Side-chain variants of a minibinder against VapC20

The target was VapC20, a 23S rRNA-specific endonuclease from Mycobacterium tuberculosis.

Target sequence: MIFVDTSFWAALGNAGDARHGTAKRLWASKPPVVMTSNHVLGETWTLLNRRCGHRAAVAAAAIRLSTVVRVEHVTADLEEQAWEWLVRHDEREYSFVDATSFAVMRKKGIQNAYAFDGDFSAAGFVEVRPE

Starting binder sequence: SVNYKFADALADLVAKLNGDELGELAEEINKFLGEPARDKKLKKNVKELIKQLLKAADKKKKGEDASEPLEKIREILRQWQKDLQ

Folding the sequences together gives this model.
């Protein structure tokens, strides 16, 4: 199972992103189970709408209708775990969305992420790359 | 009962777009939904959505009535939203 971060969605949706080619290769490998979160998709909307315009953001929002991408709803309990984790971890500038993603991954036993920023690796997960 | 608010908001947006904008939206949607589809049903459904977007785009570019492909697009999006519930 693969958790997909905002940095991956943004790279996939923006042909001008330096990581666009890598994102397309990972996406073309057709991973069997893909998960993201409502917080990741919200952040993806904001980034793509600003960088690429409304239509690109709308296209990413259509992920919410996909039967291939599981959109995990971040519960209040997971948000509390994210806040506790953030308070304890000042070694990097982790975002709130990152911390909620880590909480989802811990709950679901997910080790592998499609992410590009190094934050998932720093938190002890695996940022997957093409072979 | 099924809540179609998101599907209908997308369909309403699609109906407002001109032919070039519809073509661009079809390309953008394919980036996120088309490439990874291992599920045969999802792959077929994404292809049908793209087909209808391009059909609507062509009709709008020609000044023709696009009502038929636009209604099919709404039906597709509503069905996807229903299948998730």
């Amino acid at each position: 199972m693969i958790f997909v971060d905002t940095s991956f969605w943004a790279a996939l949706g923006n042909a001008g992103d330096a990581r666009h080619g890598t994102a397309k290769r990972l996406w073309a490998s057709k991973p069997p189970v893909v998960m993201t979160s409502n917080h990741v998709l919200g952040e993806t909307w904001t980034l793509l709408n600003r960088r690429c315009g409304h239509r690109a953001a709308v296209a990413a929002a259509a992920i919410r209708l996909s039967t291939v991408v599981r959109v995990e709803h971040v519960t209040a309990d997971l948000e509390e775990q994210a806040w506790e984790w953030l308070v304890r971890h000042d070694e990097r500038e982790y975002s709130f969305v990152d911390a909620t993603s880590f909480a989802v991954m811990r709950k679901k036993g997910i080790q592998n992420a499609y992410a590009f920023d190094g934050d998932f690796s720093a938190a002890g997960f695996v940022e997957v790359r093409p072979e | 009962s099924v809540n179609y608010k998101f599907a209908d908001a997308l369909a309403d947006l699609v109906a407002k777009l001109n032919g070039d904008e519809l073509g661009e939206l079809a390309e953008e949607i394919n980036k996120f939904l088309g490439e990874p589809a291992r599920d045969k049903k999802l792959k077929k459904n994404v292809k049908e959505l793209i087909k209808q977007l391009l059909k609507a785009a062509d009709k709008k570019k020609k000044g023709e009535d696009a009502s038929e492909p636009l209604e099919k697009i709404r039906e597709i999006l509503r069905q996807w939203q229903k299948d998730l519930q």

Every structure and outcome described here came from computational prediction, with no measurement of binding.

(1) The first trial swapped E to Q at position 21, P to F at position 36 and R to M at position 38, and ranked about level with the starting design, which remained the reference. On the binder's second helix, Q21 still lay against target R55 but gave up the salt bridge. In the following loop, F36 extended proline's contact with target W27 to P31, V34, V68 and V69, while M38 stayed against target K30 without arginine's hydrogen bond to its backbone. Gains and losses may have cancelled, or each may have mattered little.

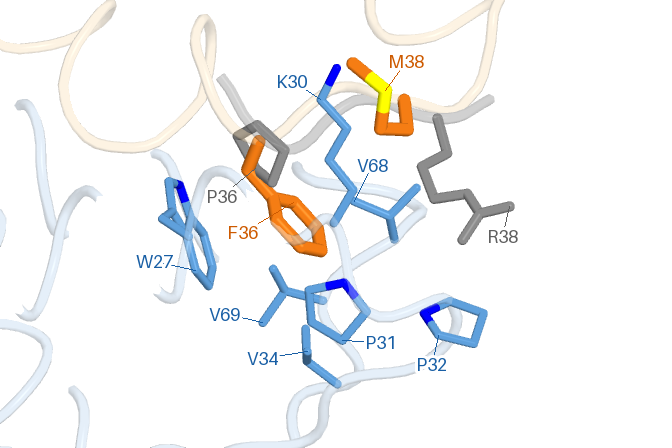
P to F at position 36 and R to M at position 38, with old side chains gray, new ones orange and target residues, including W27, K30 and V68, blue. Each close-up shows one of several predicted models, with close polar atoms joined by dashes; the description keeps to bonds found in a majority of the models.

(2) Swapping E to K at position 21 made no appreciable difference to the ranking, and the reference was retained. The salt bridge to target R55 gave way to two neighbouring positive charges, although the side chains still touched. Tolerance of this reversal suggested that the bridge contributed little.

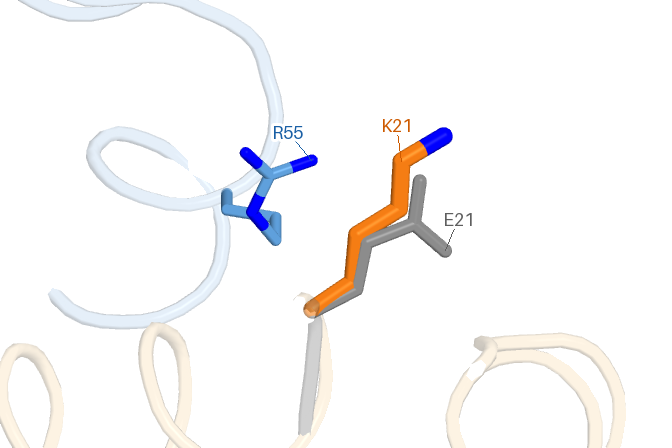
E to K at position 21, beside target R55.

(3) With E to L at position 28, R to E at position 38 and D to F at position 39, the design scored far below the reference and was set aside. Previously, binder E28 had rested on target A56, R38 had bonded to the backbone of target K30, and D39 had grazed target V68. The variant could not be placed reliably on the target, so no new contacts were available to identify the damaging swap.

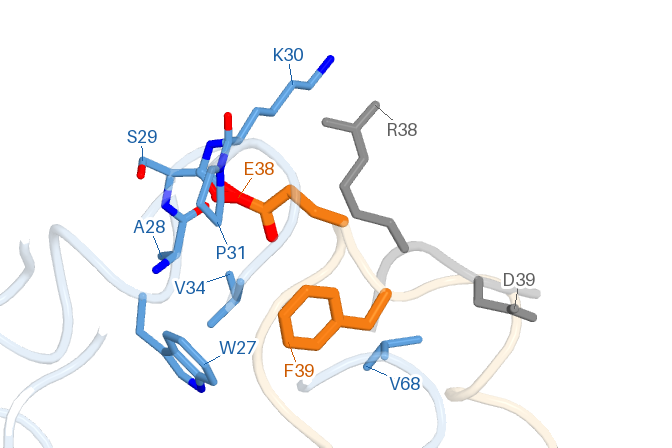
R to E at position 38 and D to F at position 39, shown with target W27, K30 and V68.

(4) A combination of L to T at position 13, E to M at position 28 and D to V at position 39 also ranked far lower and was dropped. L13, on the binder's first helix, had contacted target H54 and V58, but the variant's position on the target was uncertain. This trial and the preceding one both replaced binder E28 and D39 with hydrophobic residues, a possible common cause that neither isolated.

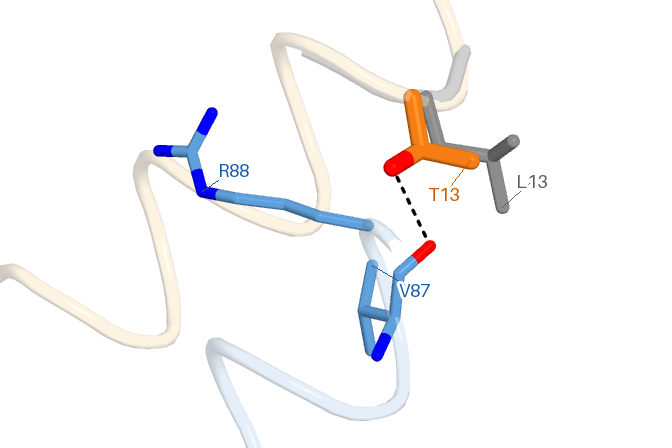
L to T at position 13, with the old binder laid onto the new pose and target V87 and R88 drawn.

(5) The modelled interaction was essentially unchanged by E to D at position 24, and the swap was not kept. The shorter acid on the second helix preserved the salt bridge to target R55 and lay against that residue. Meanwhile, binder E28 gained a bridge to R55 as E21 lost one, suggesting that several acids along this helix could serve the same arginine.

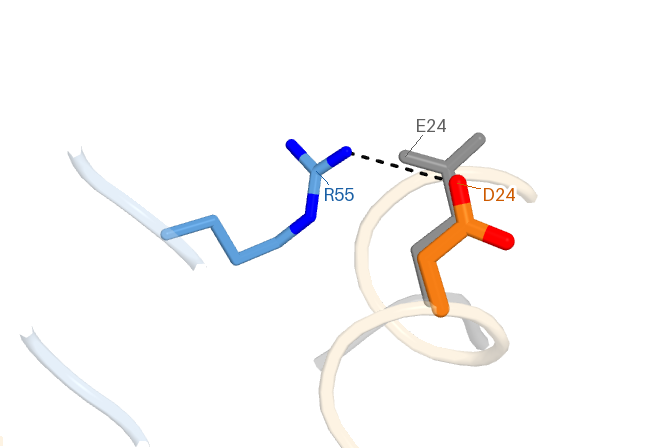
E to D at position 24, next to target R55.

(6) Swapping L to E at position 13, E to Q at position 21 and K to I at position 31 gave a design that came out ahead in the prediction and became the reference. E13 lost leucine's contact with target V58 but formed a hydrogen bond with H54, whose ring can donate to a carboxylate. Q21 only brushed target R55, which instead paired with binder E28. On the second helix, lysine's contact with target G13 was replaced by I31 resting on target L12 and making a backbone hydrogen bond to W27. The histidine bond and the hydrophobic pairing were both plausible contributors, but their effects could not be separated.

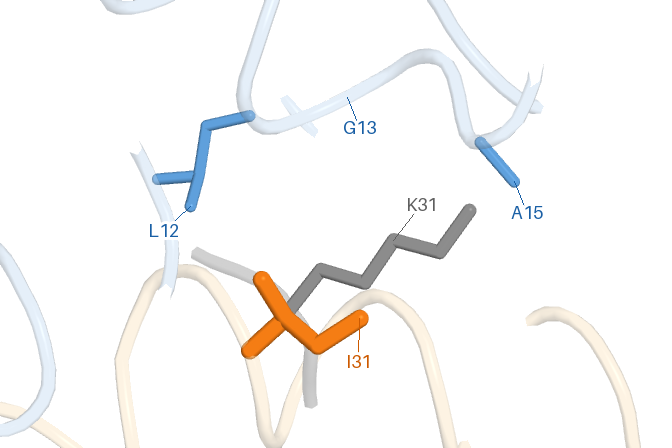
K to I at position 31, with target L12, G13 and A15.

(7) The next trial combined P to F at position 36, W to F at position 80 and Q to Y at position 81; it ranked lower, leaving the reference in place. F36 added target K30, P31, V34 and V69 to proline's contacts with W27 and V68. On the binder's fourth helix, both new residues touched target L65, as their predecessors had. However, hydrogen bonds from binder E13 to target H54 and from the binder F32 backbone to target W27 disappeared. Broader contact at position 36 had again come without a better ranking.

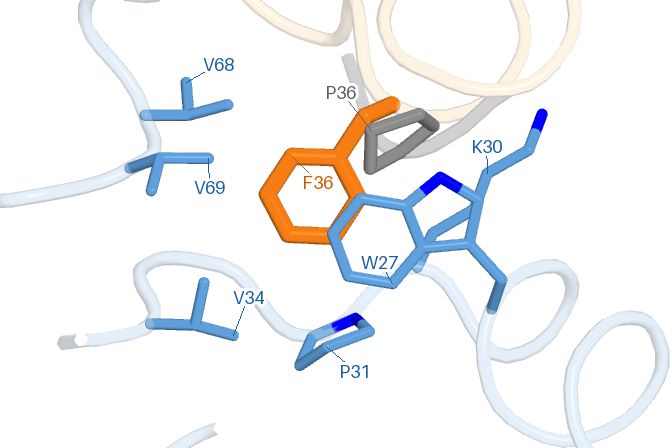
P to F at position 36, among target W27, K30, P31, V34, V68 and V69.

(8) With L to F at position 17, L to F at position 25 and L to K at position 84, the modelled interaction became far stronger, and all three swaps entered the reference. F17, in the binder's first loop, kept leucine's contact with target R55. F25 on the second helix retained target R55 and A59 and also reached V58. Near the binder's C terminus, K84 exchanged hydrophobic contact with target L65 for hydrogen bonds to the backbone of S66 and V69. Aromatic rings can lie favourably against arginine, and lysine can donate to exposed carbonyls, so either chemistry may have helped.

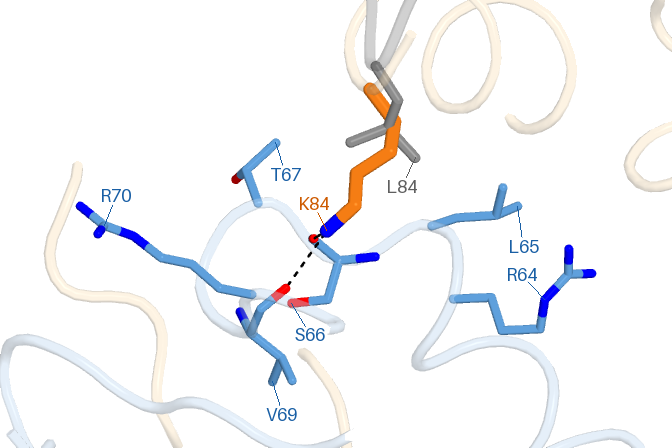
L to K at position 84, with target residues including L65, S66 and V69.

(9) On its own, K to F at position 84 came out behind in the prediction, so lysine stayed. The ring only skimmed target R64, S66 and V69 and could not reproduce the hydrogen bonds to the backbone. This supported the inference that the site preferred a flexible donor to hydrophobic bulk.

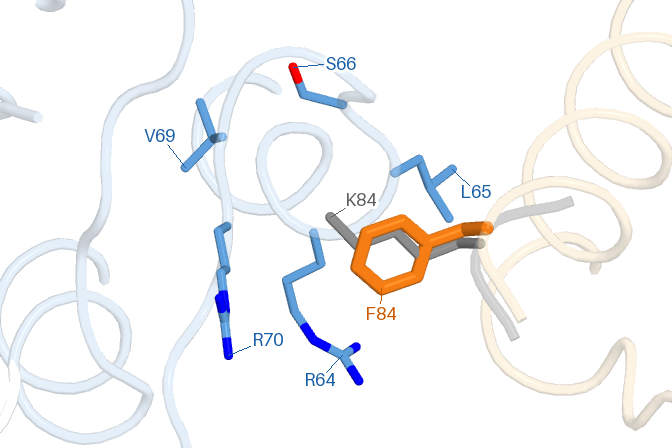
K to F at position 84, near target R64, S66 and V69.

(10) A variant with R to F at position 38 scored about even with the reference and was not adopted. Phenylalanine lost the hydrogen bond to the backbone of target K30 but lay against K30 and P31. That bond appeared either dispensable or replaceable by nonpolar contact.

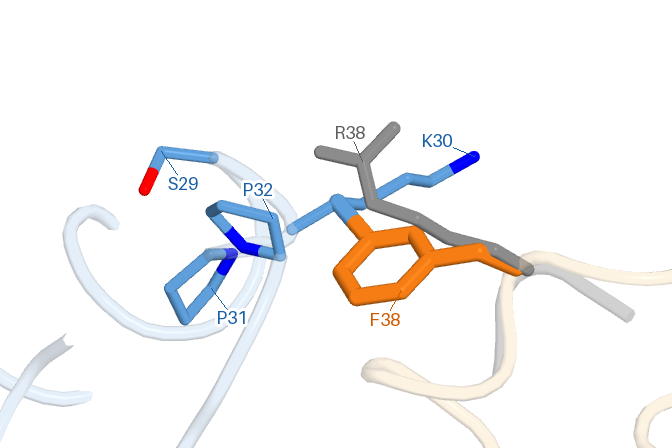
R to F at position 38, alongside target S29, K30, P31 and P32.

(11) Together, F to L at position 17, R to K at position 38 and I to V at position 73 weakened the modelled interaction, and none was carried forward. L17 still met target R55, whereas K38 lost the backbone bond to target K30 and made only glancing contacts. Position 73, on the fourth helix, had no consistent target contact with either side chain. Binder E13 also lost its hydrogen bond to target H54. Removing the ring beside R55 may have been costly, but so may the other swaps.

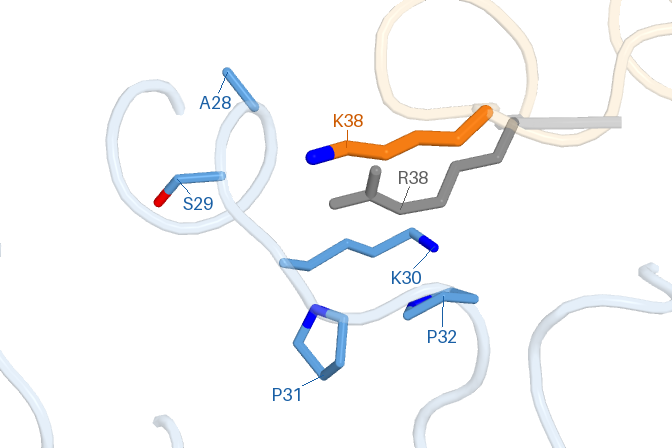
R to K at position 38, with the target segment from A28 to P32.

(12) The ranking held steady after E to Q at position 28, and the reference stood. Glutamine kept the contacts with target A56 and A59 and traded the R55 salt bridge for a hydrogen bond to the backbone of target G13. Binder E24 lost its bridge to R55 as well. A negative charge at position 28 therefore seemed unnecessary, at least when a polar group remained.

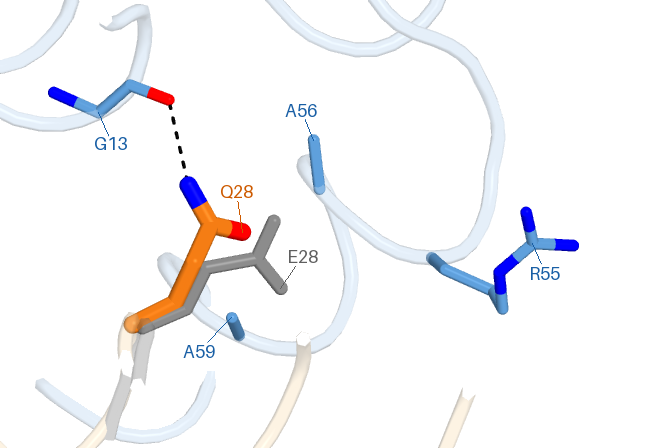
E to Q at position 28, with target G13, R55, A56 and A59.

(13) Swapping F to E at position 25, A to I at position 37 and R to S at position 38 produced a design that scored below the reference and was discarded. E25 still touched target R55 and A59 and bonded to the latter's backbone, but no longer reached V58. In the loop, I37 was as marginal to the interface as alanine, and S38 touched target K30 without a hydrogen bond. Binder E28 lost its salt bridge to target R55. Placing a carboxylate against nonpolar V58 and A59 was a likely penalty, though it was not tested alone.

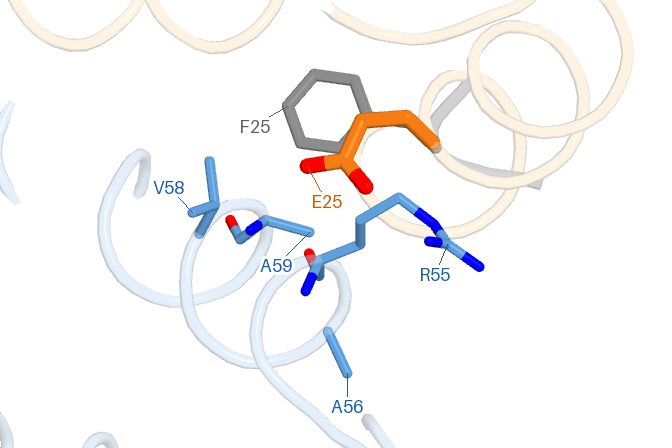
F to E at position 25, against target R55, A56, V58 and A59.

(14) The single swap of W to L at position 80 ranked higher and was taken into the reference. Both side chains contacted target L65, and a smaller aliphatic residue may have fitted there more easily. The contacts themselves did not explain the gain, since the only changes elsewhere were losses, including the backbone hydrogen bond from binder F32 to target W27.

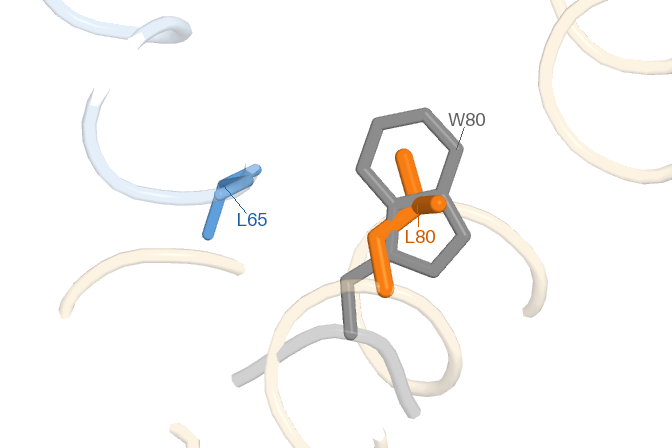
W to L at position 80, beside target L65.

The design from trial 14 was the best overall, ranking far higher than the start, with a confidently predicted interface. It carried the new binder residues E13, F17, Q21, F25, I31, L80 and K84.

Final binder sequence: SVNYKFADALADEVAKFNGDQLGEFAEEINIFLGEPARDKKLKKNVKELIKQLLKAADKKKKGEDASEPLEKIREILRQLQKDKQ

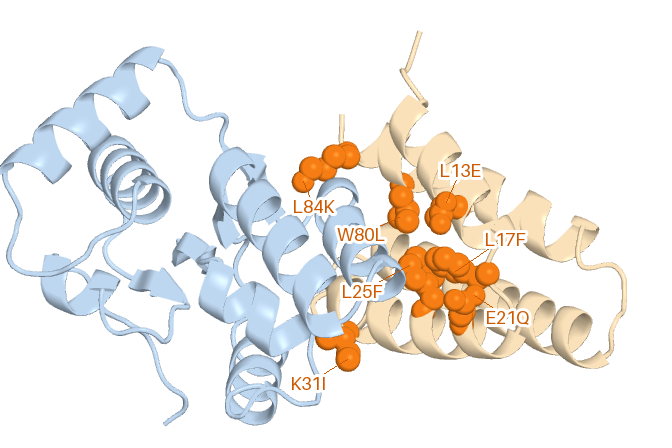
The whole final complex, with the target pale blue, the binder pale orange and side chains that differ from the start as orange spheres.

Overall, the predictions favoured hydrophobic coverage of the target helix running from H54 to L65. Binder F25 covered target V58 and A59, F32 spanned target W9, L12, G13, A59, A60 and I63, and I31 met target L12. Binder F6, L10, L33 and L80 lined the stretch from target A61 to L65. Of these positions, only 80 was tested alone, with leucine preferred to tryptophan, while 6, 10, 32 and 33 were never varied.

Around this core, the predictions favoured lysine at binder position 84 for the backbone of target S66 and V69. On the evidence of combined swaps, they also favoured a hydrogen-bond acceptor at 13 for target H54 and aromatic rings at 17 and 25 beside target R55. Individual salt bridges to R55 appeared dispensable, and binder positions 21 and 38 tolerated some very different side chains. The clearest swap to avoid was phenylalanine at 84. With less certainty, the predictions argued against an acid at 25 and against making both 28 and 39 hydrophobic, and they showed no benefit from phenylalanine at 36.